Binder design against a SpoIIAA-like protein from Hymenobacter

The binder covers a surface of this SpoIIAA-like protein made mostly of acidic loops, with a methionine and a phenylalanine among them and a tryptophan and a proline on an adjoining helix. All structures here are computed, and every outcome rests on a prediction of the interface rather than a measurement.

Target sequence: MNTVVYDSPGFTLIQDSCQEWLLLEWRGLHDATTIEQCCGIVLENVRRTRYTKILDDASEILDGWRETIDWIEKNFFRRLAAEGVQYVALVNAMDWPARQCMGTLLRHIEQPRVDMFDFDEVAQARTWLQAASTVPAR

Starting binder: LERLIELHEEAARRMGEAAGRFSPEERAFFERVRRMKRNMEERVRREAASLSPEERRELEETIRMVLRRLGRMAARISPVLARIFEEVLRKLR

In silico complex, binder last:
Amino acid sequence: MNTVVYDSPGFTLIQDSCQEWLLLEWRGLHDATTIEQCCGIVLENVRRTRYTKILDDASEILDGWRETIDWIEKNFFRRLAAEGVQYVALVNAMDWPARQCMGTLLRHIEQPRVDMFDFDEVAQARTWLQAASTVPAR
Amino acid sequence: LERLIELHEEAARRMGEAAGRFSPEERAFFERVRRMKRNMEERVRREAASLSPEERRELEETIRMVLRRLGRMAARISPVLARIFEEVLRKLR
């Protein structure tokens, strides 16, 4: 069952209760403010659901968030790991400058386990998440 | 670079000619391609003259990769979209 938890022009958060993961859909231009706001919403919902897996679909994101990359690694991905997230399937952007930002971000992430898939590989991303072994969050 | 942009534009144009018969899934794909084309053209126009030779090469390889991946998506959606991208991709070589 997919439940839309938050919806805006640039960001949608969906709870997939059958798969027990959160689906993030990013679209359009973002900056430090919108990134921080949307990441905060995701963290609140990770705490609420205790889900350990995220499908992070950034296929339609544009740029504007390059200066926020360090913040995202430290204050989003590290916190996801601290809250029990073990796997993130990251779906890469179609837009050239956004792909550069995504590549830089991926090189900075140490935890949780993140694998990148391209925008035409969402089915593979879902299969990877489904197969990923988890330990119950504490 | 201009040649790669023209191939992307050709794909969008041919989809537009067929759009009256598109299913919802085909139309959604078409709209995604149109958004990406517009964004790419604007960025190239704004930034291409200031790119180093290495950056230009990386941009060109990215555009080629995106076209190939769009072709794979198109092939999973419908024969009409598959044919359009097969013909465009043939010119990519």
């Amino acid at each position: 069952m997919n439940t839309v938890v938050y919806d805006s022009p640039g960001f949608t958060l969906i709870q997939d209760s059958c798969q027990e993961w959160l689906l993030l859909e990013w679209r359009g231009l973002h900056d430090a403010t919108t990134i921080e706001q949307c990441c905060g919403i995701v963290l609140e919902n990770v705490r609420r659901t205790r889900y350990t897996k995220i499908l992070d679909d950034a296929s339609e994101i544009l740029d504007g968030w390059r200066e926020t990359i360090d913040w995202i690694e430290k204050n989003f991905f590290r916190r996801l790991a601290a809250e029990g997230v073990q796997y993130v399937a990251l779906v890469n952007a179609m837009d050239w400058p956004a792909r550069q930002c995504m590549g830089t971000l991926l090189r900075h992430i140490e935890q949780p386990r993140v694998d990148m898939f391209d925008f035409d590989e969402v089915a593979q991303a879902r299969t990877w998440l489904q197969a990923a072994s988890t330990v119950p969050a504490r | 670079l201009e040649r790669l942009i023209e191939l992307h534009e050709e794909a969008a144009r041919r989809m537009g000619e067929a759009a009256g018969r598109f299913s919802p899934e085909e139309r959604a794909f078409f709209e995604r391609v149109r958004r990406m084309k517009r964004n790419m053209e604007e960025r190239v126009r704004r930034e291409a003259a200031s790119l180093s030779p290495e950056e230009r090469r990386e941009l060109e390889e990215t555009i080629r990769m995106v076209l190939r991946r769009l072709g794979r998506m198109a092939a999973r959606i419908s024969p009409v979209l598959a044919r359009i991208f097969e013909e465009v991709l043939r010119k990519l070589r």

The binder's second helix meets target S59, E60 and M94, and its third meets target D63, D95 and P97. Its fourth runs from target W96 to the D118–E121 loop. Each variant is compared with the baseline, the best design so far, and replacements are always in the binder.

1. The first variant combines M40->F, L59->R and R69->K. Binder M40 has no steady contact, L59 rests on target W96, and R69 lies along target D118–D120, with salt bridges to D118, D120 and E121. Given these replacements, the binder is predicted to bind better, and the variant becomes the baseline. F40 and R59 both touch target W96, while K69 keeps the aspartate bridges but loses E121. Added aromatic packing may help, though no replacement is isolated.

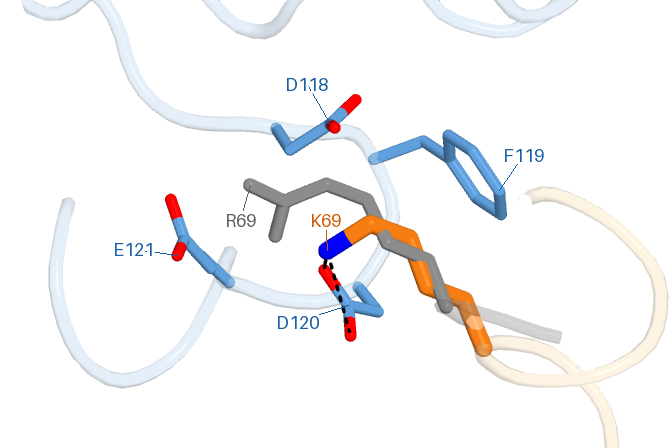
R69->K beside target D118–E121, with the old side chain gray, the new one orange and target residues blue. In every panel, a dashed line is a polar contact in that particular model; some don't hold up in repeat predictions, and the text doesn't count them.

2. Next come N39->R, R59->T and K69->H. Binder N39 touches target L62, R59 touches target W96, and K69 pairs with target D118 and D120. The complex is predicted to form far less readily. No reliable pose emerges, so the new contacts are unknown. Histidine, shorter and mostly uncharged, may be a poor partner for the aspartates.

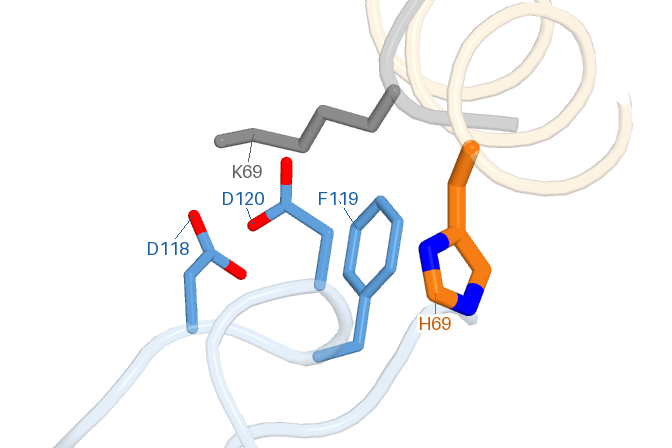
K69->H beside target D118, F119 and D120.

3. This variant carries E58->L, K69->E and R72->I. Binder E58 hydrogen-bonds to target Q100, K69 bridges to target D118 and D120, and R72 also pairs with D120. In the prediction, it appears to underperform the baseline badly. Its placement is uncertain, but removing positive charge and setting a glutamate against the acidic loop plausibly turns attraction into repulsion.

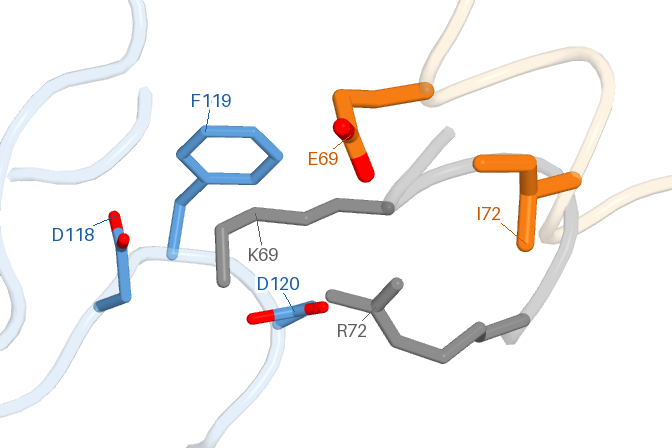
K69->E and R72->I beside target D118, F119 and D120.

4. R46->K, K69->R and R72->K all conserve charge. Binder R46 has no lasting contact, while K69 and R72 share target D120. When the replacements are introduced, predicted binding declines. R69 reaches target E121 again and binder L70 regains a contact with target F119, but K72 only grazes D120. Lysine's shorter reach at 72 may be the cost.

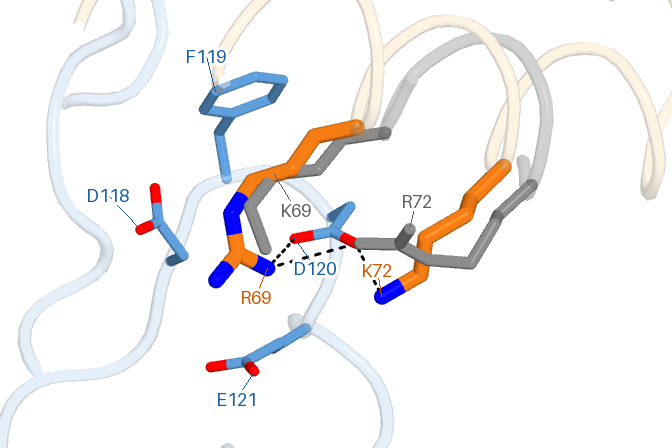
K69->R and R72->K beside target D118–E121.

5. F40->R and R43->Y alter the third helix. Binder F40 lies on target W96, and R43 touches target W96 and P97 while bridging to D63 and D95. This variant is expected to bind worse. R40 merely brushes target D95, and Y43 leans on D95 and P97 without a charge to pair with the aspartates. The lost salt bridges and tryptophan packing could each matter.

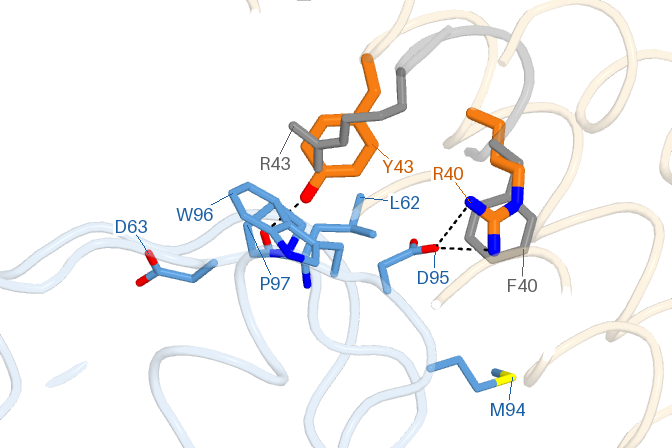
F40->R and R43->Y among target L62, D63 and M94–P97.

6. Here the replacements are R34->Y, F40->Q and M73->E. Binder R34 makes no regular contact, F40 meets target W96, and M73 covers target F119 and D120. The complex is expected to form less readily. Y34 stays clear of the target and Q40 still reaches W96, but E73 loses its contacts, as does binder R76 with the target D120 backbone. An acid probably suits neither the phenylalanine nor the aspartate beside it.

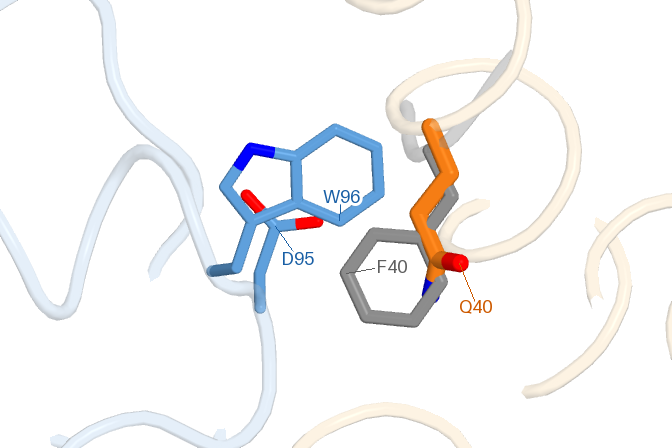
F40->Q near target D95 and W96, with the old binder laid onto the new pose.

7. R43->I is paired with V66->M. Binder R43 bridges to target D63 and D95, and V66 sits against target F119. The modelled variant falls far short of the baseline. The model cannot place it with confidence. Isoleucine cannot form the arginine's salt bridges, and the longer methionine might crowd target F119, but either explanation is an inference.

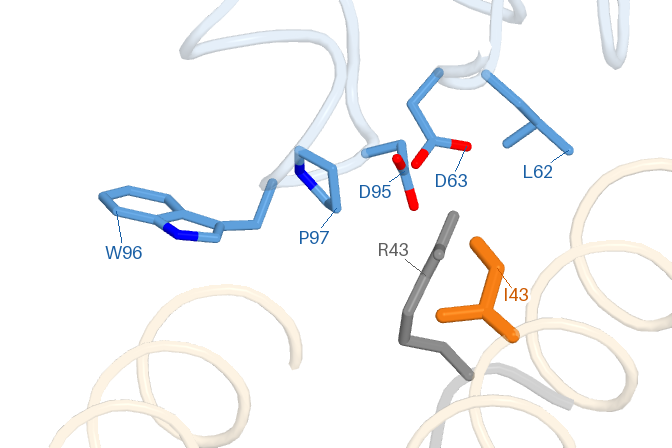
R43->I near target L62, D63 and D95–P97.

8. This variant has N39->S, E58->S and K69->R. Binder N39 contacts target L62, E58 bonds to target Q100, and K69 faces the acidic loop. With these introduced, computed binding declines. S39 still touches target L62, but S58 lets go of Q100. R69 adds a bridge to target E121 while approaching the like-charged target R99. That repulsion or the missing hydrogen bond may be responsible.

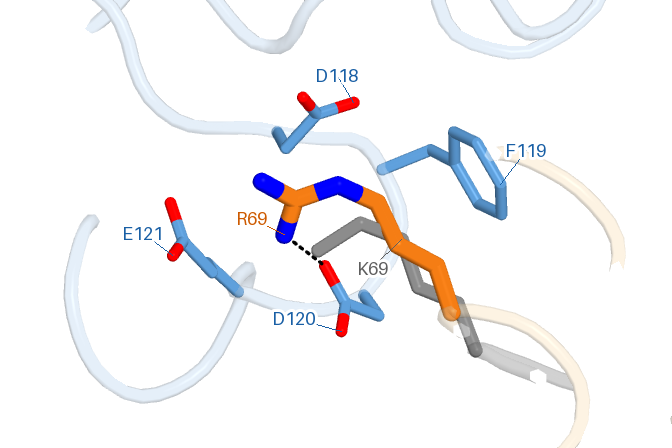
K69->R beside target D118–E121.

9. F40->N, R43->Y and E58->T come together. Binder F40 touches target W96, R43 pairs with target D63 and D95, and E58 bonds to target Q100. The binder is predicted to bind worse. N40 only skims target D95–P97, Y43 keeps just P97, and T58 makes no steady contact. Binder V44 now reaches target W96, but such packing apparently cannot make up for the lost interactions.

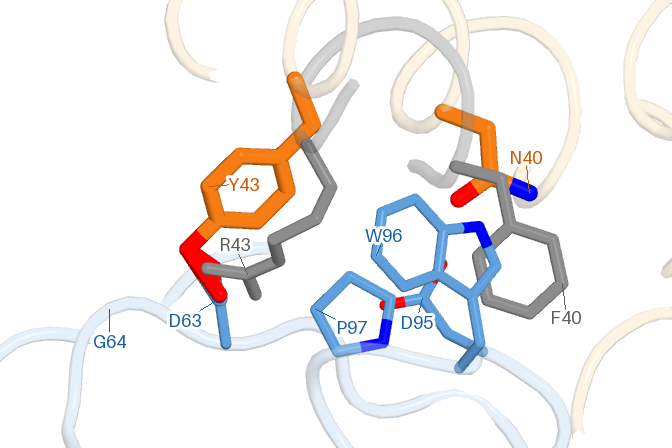
F40->N and R43->Y near target D63, G64 and D95–P97, with the old binder laid onto the new pose.

10. F40->T and R72->M replace binder residues that pack against target W96 and pair with target D120, respectively. The modelled complex forms less readily. T40 loses touch with the target, M72 hardly reaches D120, and binder R43 comes off target W96. As in variant 4, weakening the link between binder position 72 and target D120 accompanies a decline, though the smaller residue at 40 may contribute.

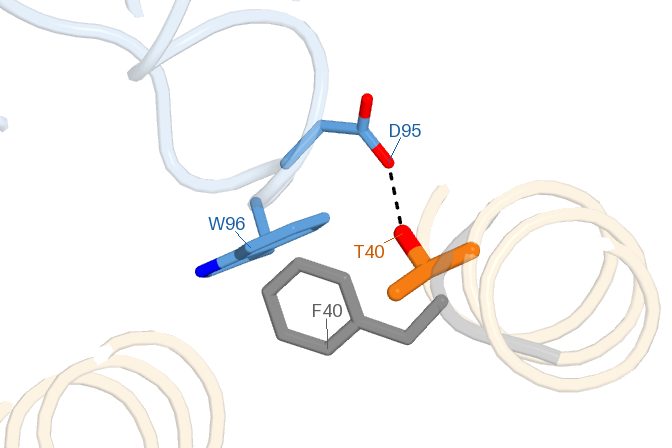
F40->T near target D95 and W96, with the old binder laid onto the new pose.

11. M65->Y and V66->L enlarge neighbouring binder residues that rest on target R99 and F119, respectively. The variant appears to underperform the baseline in the prediction. Y65 trades target R99 for a hydrogen bond to D118, and L66 touches target M94 as well as F119. These contacts do not explain the decline, although the added bulk could be hard to accommodate.

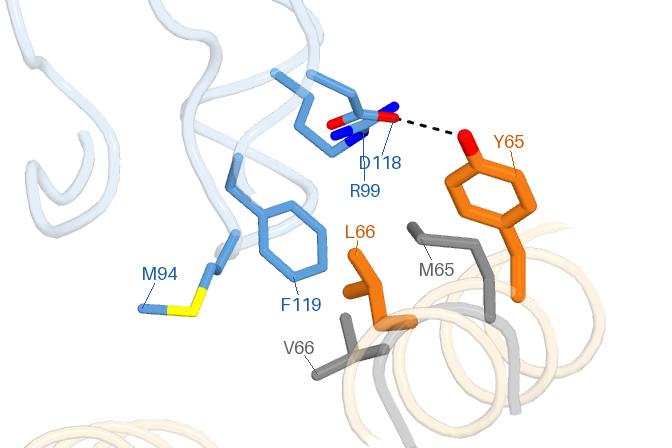
M65->Y and V66->L among target M94, R99, D118 and F119.

12. K69->R is combined with M73->F. Both original binder residues lie on target F119 and D120, with K69 also bridging to D118 and D120. Predicted binding declines steeply. R69 preserves the bridges, but F73 scarcely meets the loop. Since other variants with R69 suffer less, suspicion falls on the rigid ring, which may fit less well than a flexible methionine.

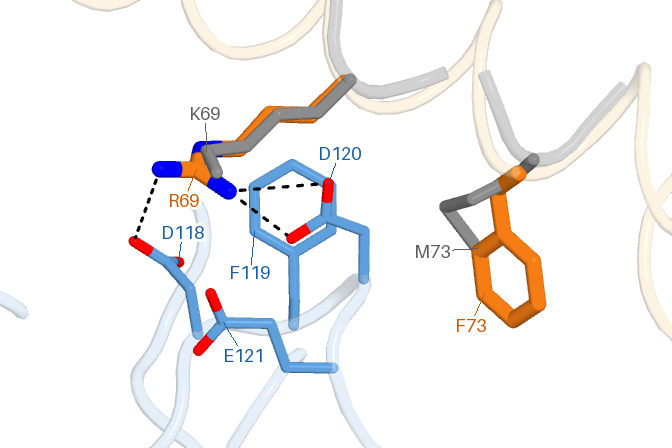
K69->R and M73->F beside target D118–E121.

13. R32->D and M36->Y change the second helix. Binder R32 hydrogen-bonds to target S59 and pairs with E60, while M36 lies against target M94. This variant is predicted to bind far worse. It yields no trustworthy pose. Aspartate could repel target E60, and tyrosine may be too bulky beside M94.

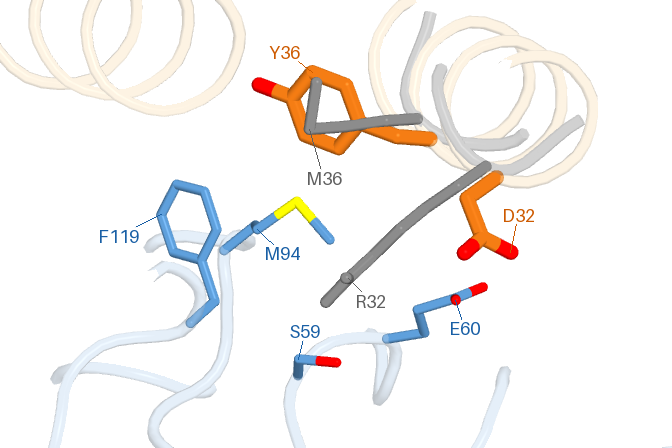
R32->D and M36->Y near target S59, E60, M94 and F119, with the variant laid onto the earlier design's pose.

14. This variant brings R59->L, K69->E and R72->K. Binder R59 touches target W96, K69 pairs with target D118 and D120, and R72 with D120. The complex is expected to form much less readily, and its arrangement is unresolved. The starting binder has a defined interface with L59, so charge reversal at 69 is the likelier cause, echoing variant 3.

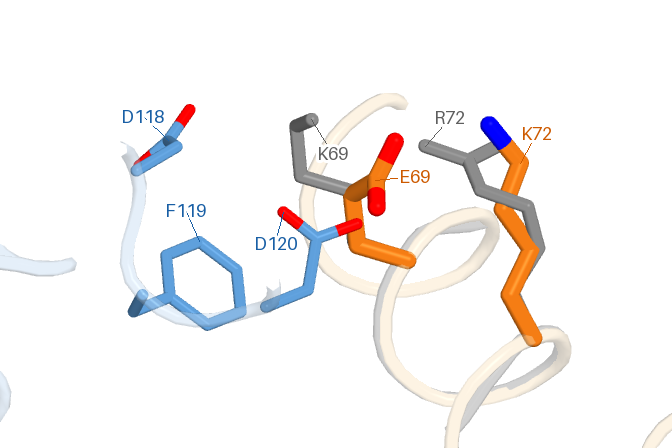
K69->E and R72->K beside target D118–D120, with the variant laid onto the earlier design's pose.

15. The replacements are R46->K, E58->D and K69->F. Binder R46 has no stable partner, E58 bonds to target Q100, and K69 bridges to the loop aspartates. The computed result is far below the baseline. Neither K46 nor D58 holds a contact. F69 packs against target F119 and D120 without salt bridges, and binder M73 and R76 lose the loop. Packing alone seems a poor substitute for positive charge here.

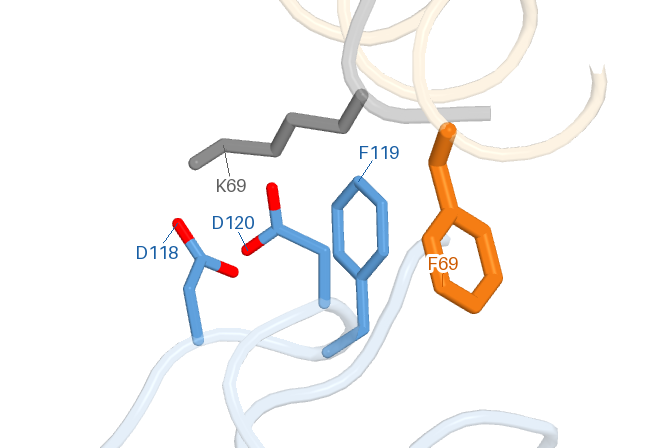
K69->F beside target D118, F119 and D120.

16. R59->H accompanies K69->R. Binder R59 rests on target W96, and K69 pairs with target D118 and D120. Predicted binding holds about steady, and the baseline is retained. H59 keeps target W96 and hydrogen-bonds to Q100, R69 adds target E121, and binder R46 pairs with target D63. Binder F40 and R43 leave target W96, so gains and losses may cancel. Arginine at 69 can evidently be tolerated.

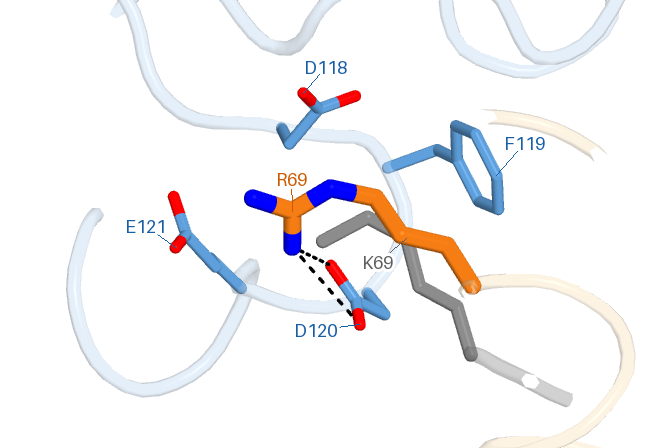
K69->R beside target D118–E121.

17. E47->V and A48->H lie in the third helix, where binder E47 grazes target W96 and A48 has no steady contact. The binder is expected to bind better, and this variant becomes the baseline. V47 lightly touches target P97, and H48 has no lasting partner. Binder L51 and E55 settle onto target W96 as F40 and R43 leave it, and R43 gains target L62. Removing an acid near this nonpolar patch may allow a better fit, but the new side chains' own contacts explain little.

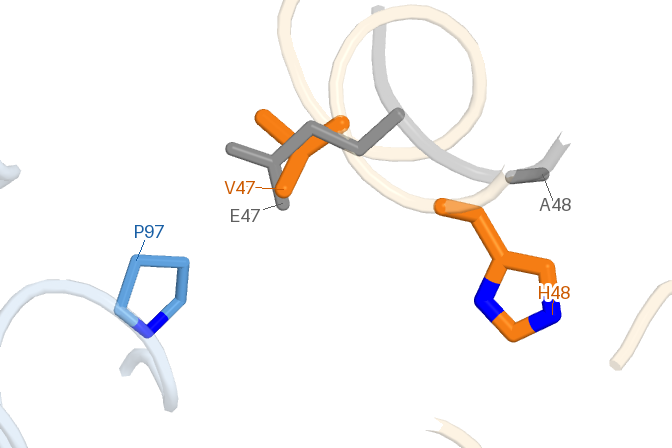
E47->V and A48->H near target P97, with the old binder laid onto the new pose.

18. E55->Y and R59->E replace binder residues that both lie against target W96. The complex is predicted to form more readily, and the variant becomes the baseline. Y55 and E59 both maintain contact with the tryptophan. Tyrosine plausibly gives it a broader surface, while leucine, arginine, histidine and glutamate can all pack there from position 59. The individual contributions remain unknown.

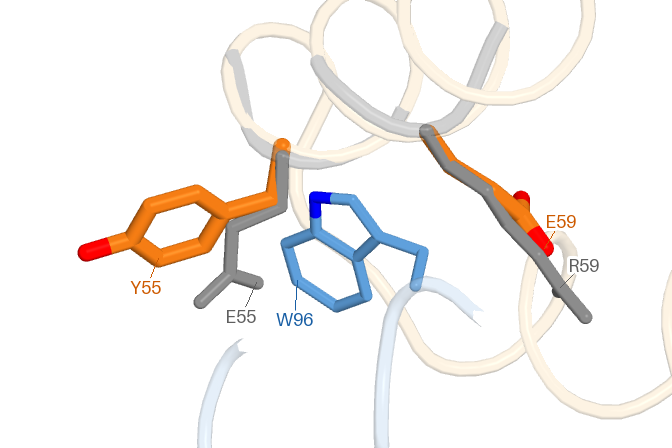
E55->Y and R59->E beside target W96.

The best design overall is variant 18, which differs from the start by M40->F, E47->V, A48->H, E55->Y, L59->E and R69->K. It has a confidently modelled interface and is predicted to bind far better than the starting binder.

Final binder: LERLIELHEEAARRMGEAAGRFSPEERAFFERVRRMKRNFEERVRRVHASLSPEYRREEEETIRMVLRKLGRMAARISPVLARIFEEVLRKLR

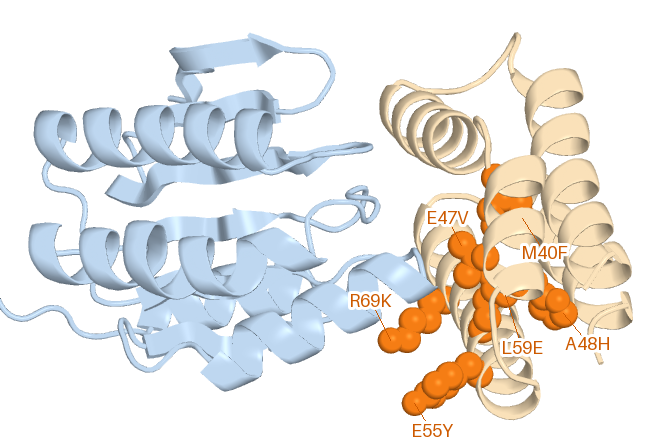
The final complex, with the target pale blue, the binder pale orange and side chains that differ from the start as orange spheres.

The predictions favor a binder that surrounds target W96 and supplies positive charge to the acidic loops, although every lesson comes from combined replacements. Binder L51, Y55, E58, E59 and T62 cover the tryptophan, with V47 on target P97. Packing seems more important than charge at 59. Variants replacing F40 with polar residues fare worse, but its tryptophan contact is absent from the best design, leaving its role uncertain.

The favored charges are binder K69 against target D118 and D120, R43 against target D63 and D95, and R32 and R35 near target S59 and E60. R72 also seems worth keeping, though its salt bridge does not appear in the final interface. Binder M36, V66, L70 and M73 provide aliphatic packing on target M94 and F119. The predictions argue against acids at binder positions 32, 69 and 73, neutral residues at 43 and 69, and extra bulk at 36, 65, 66 and 73.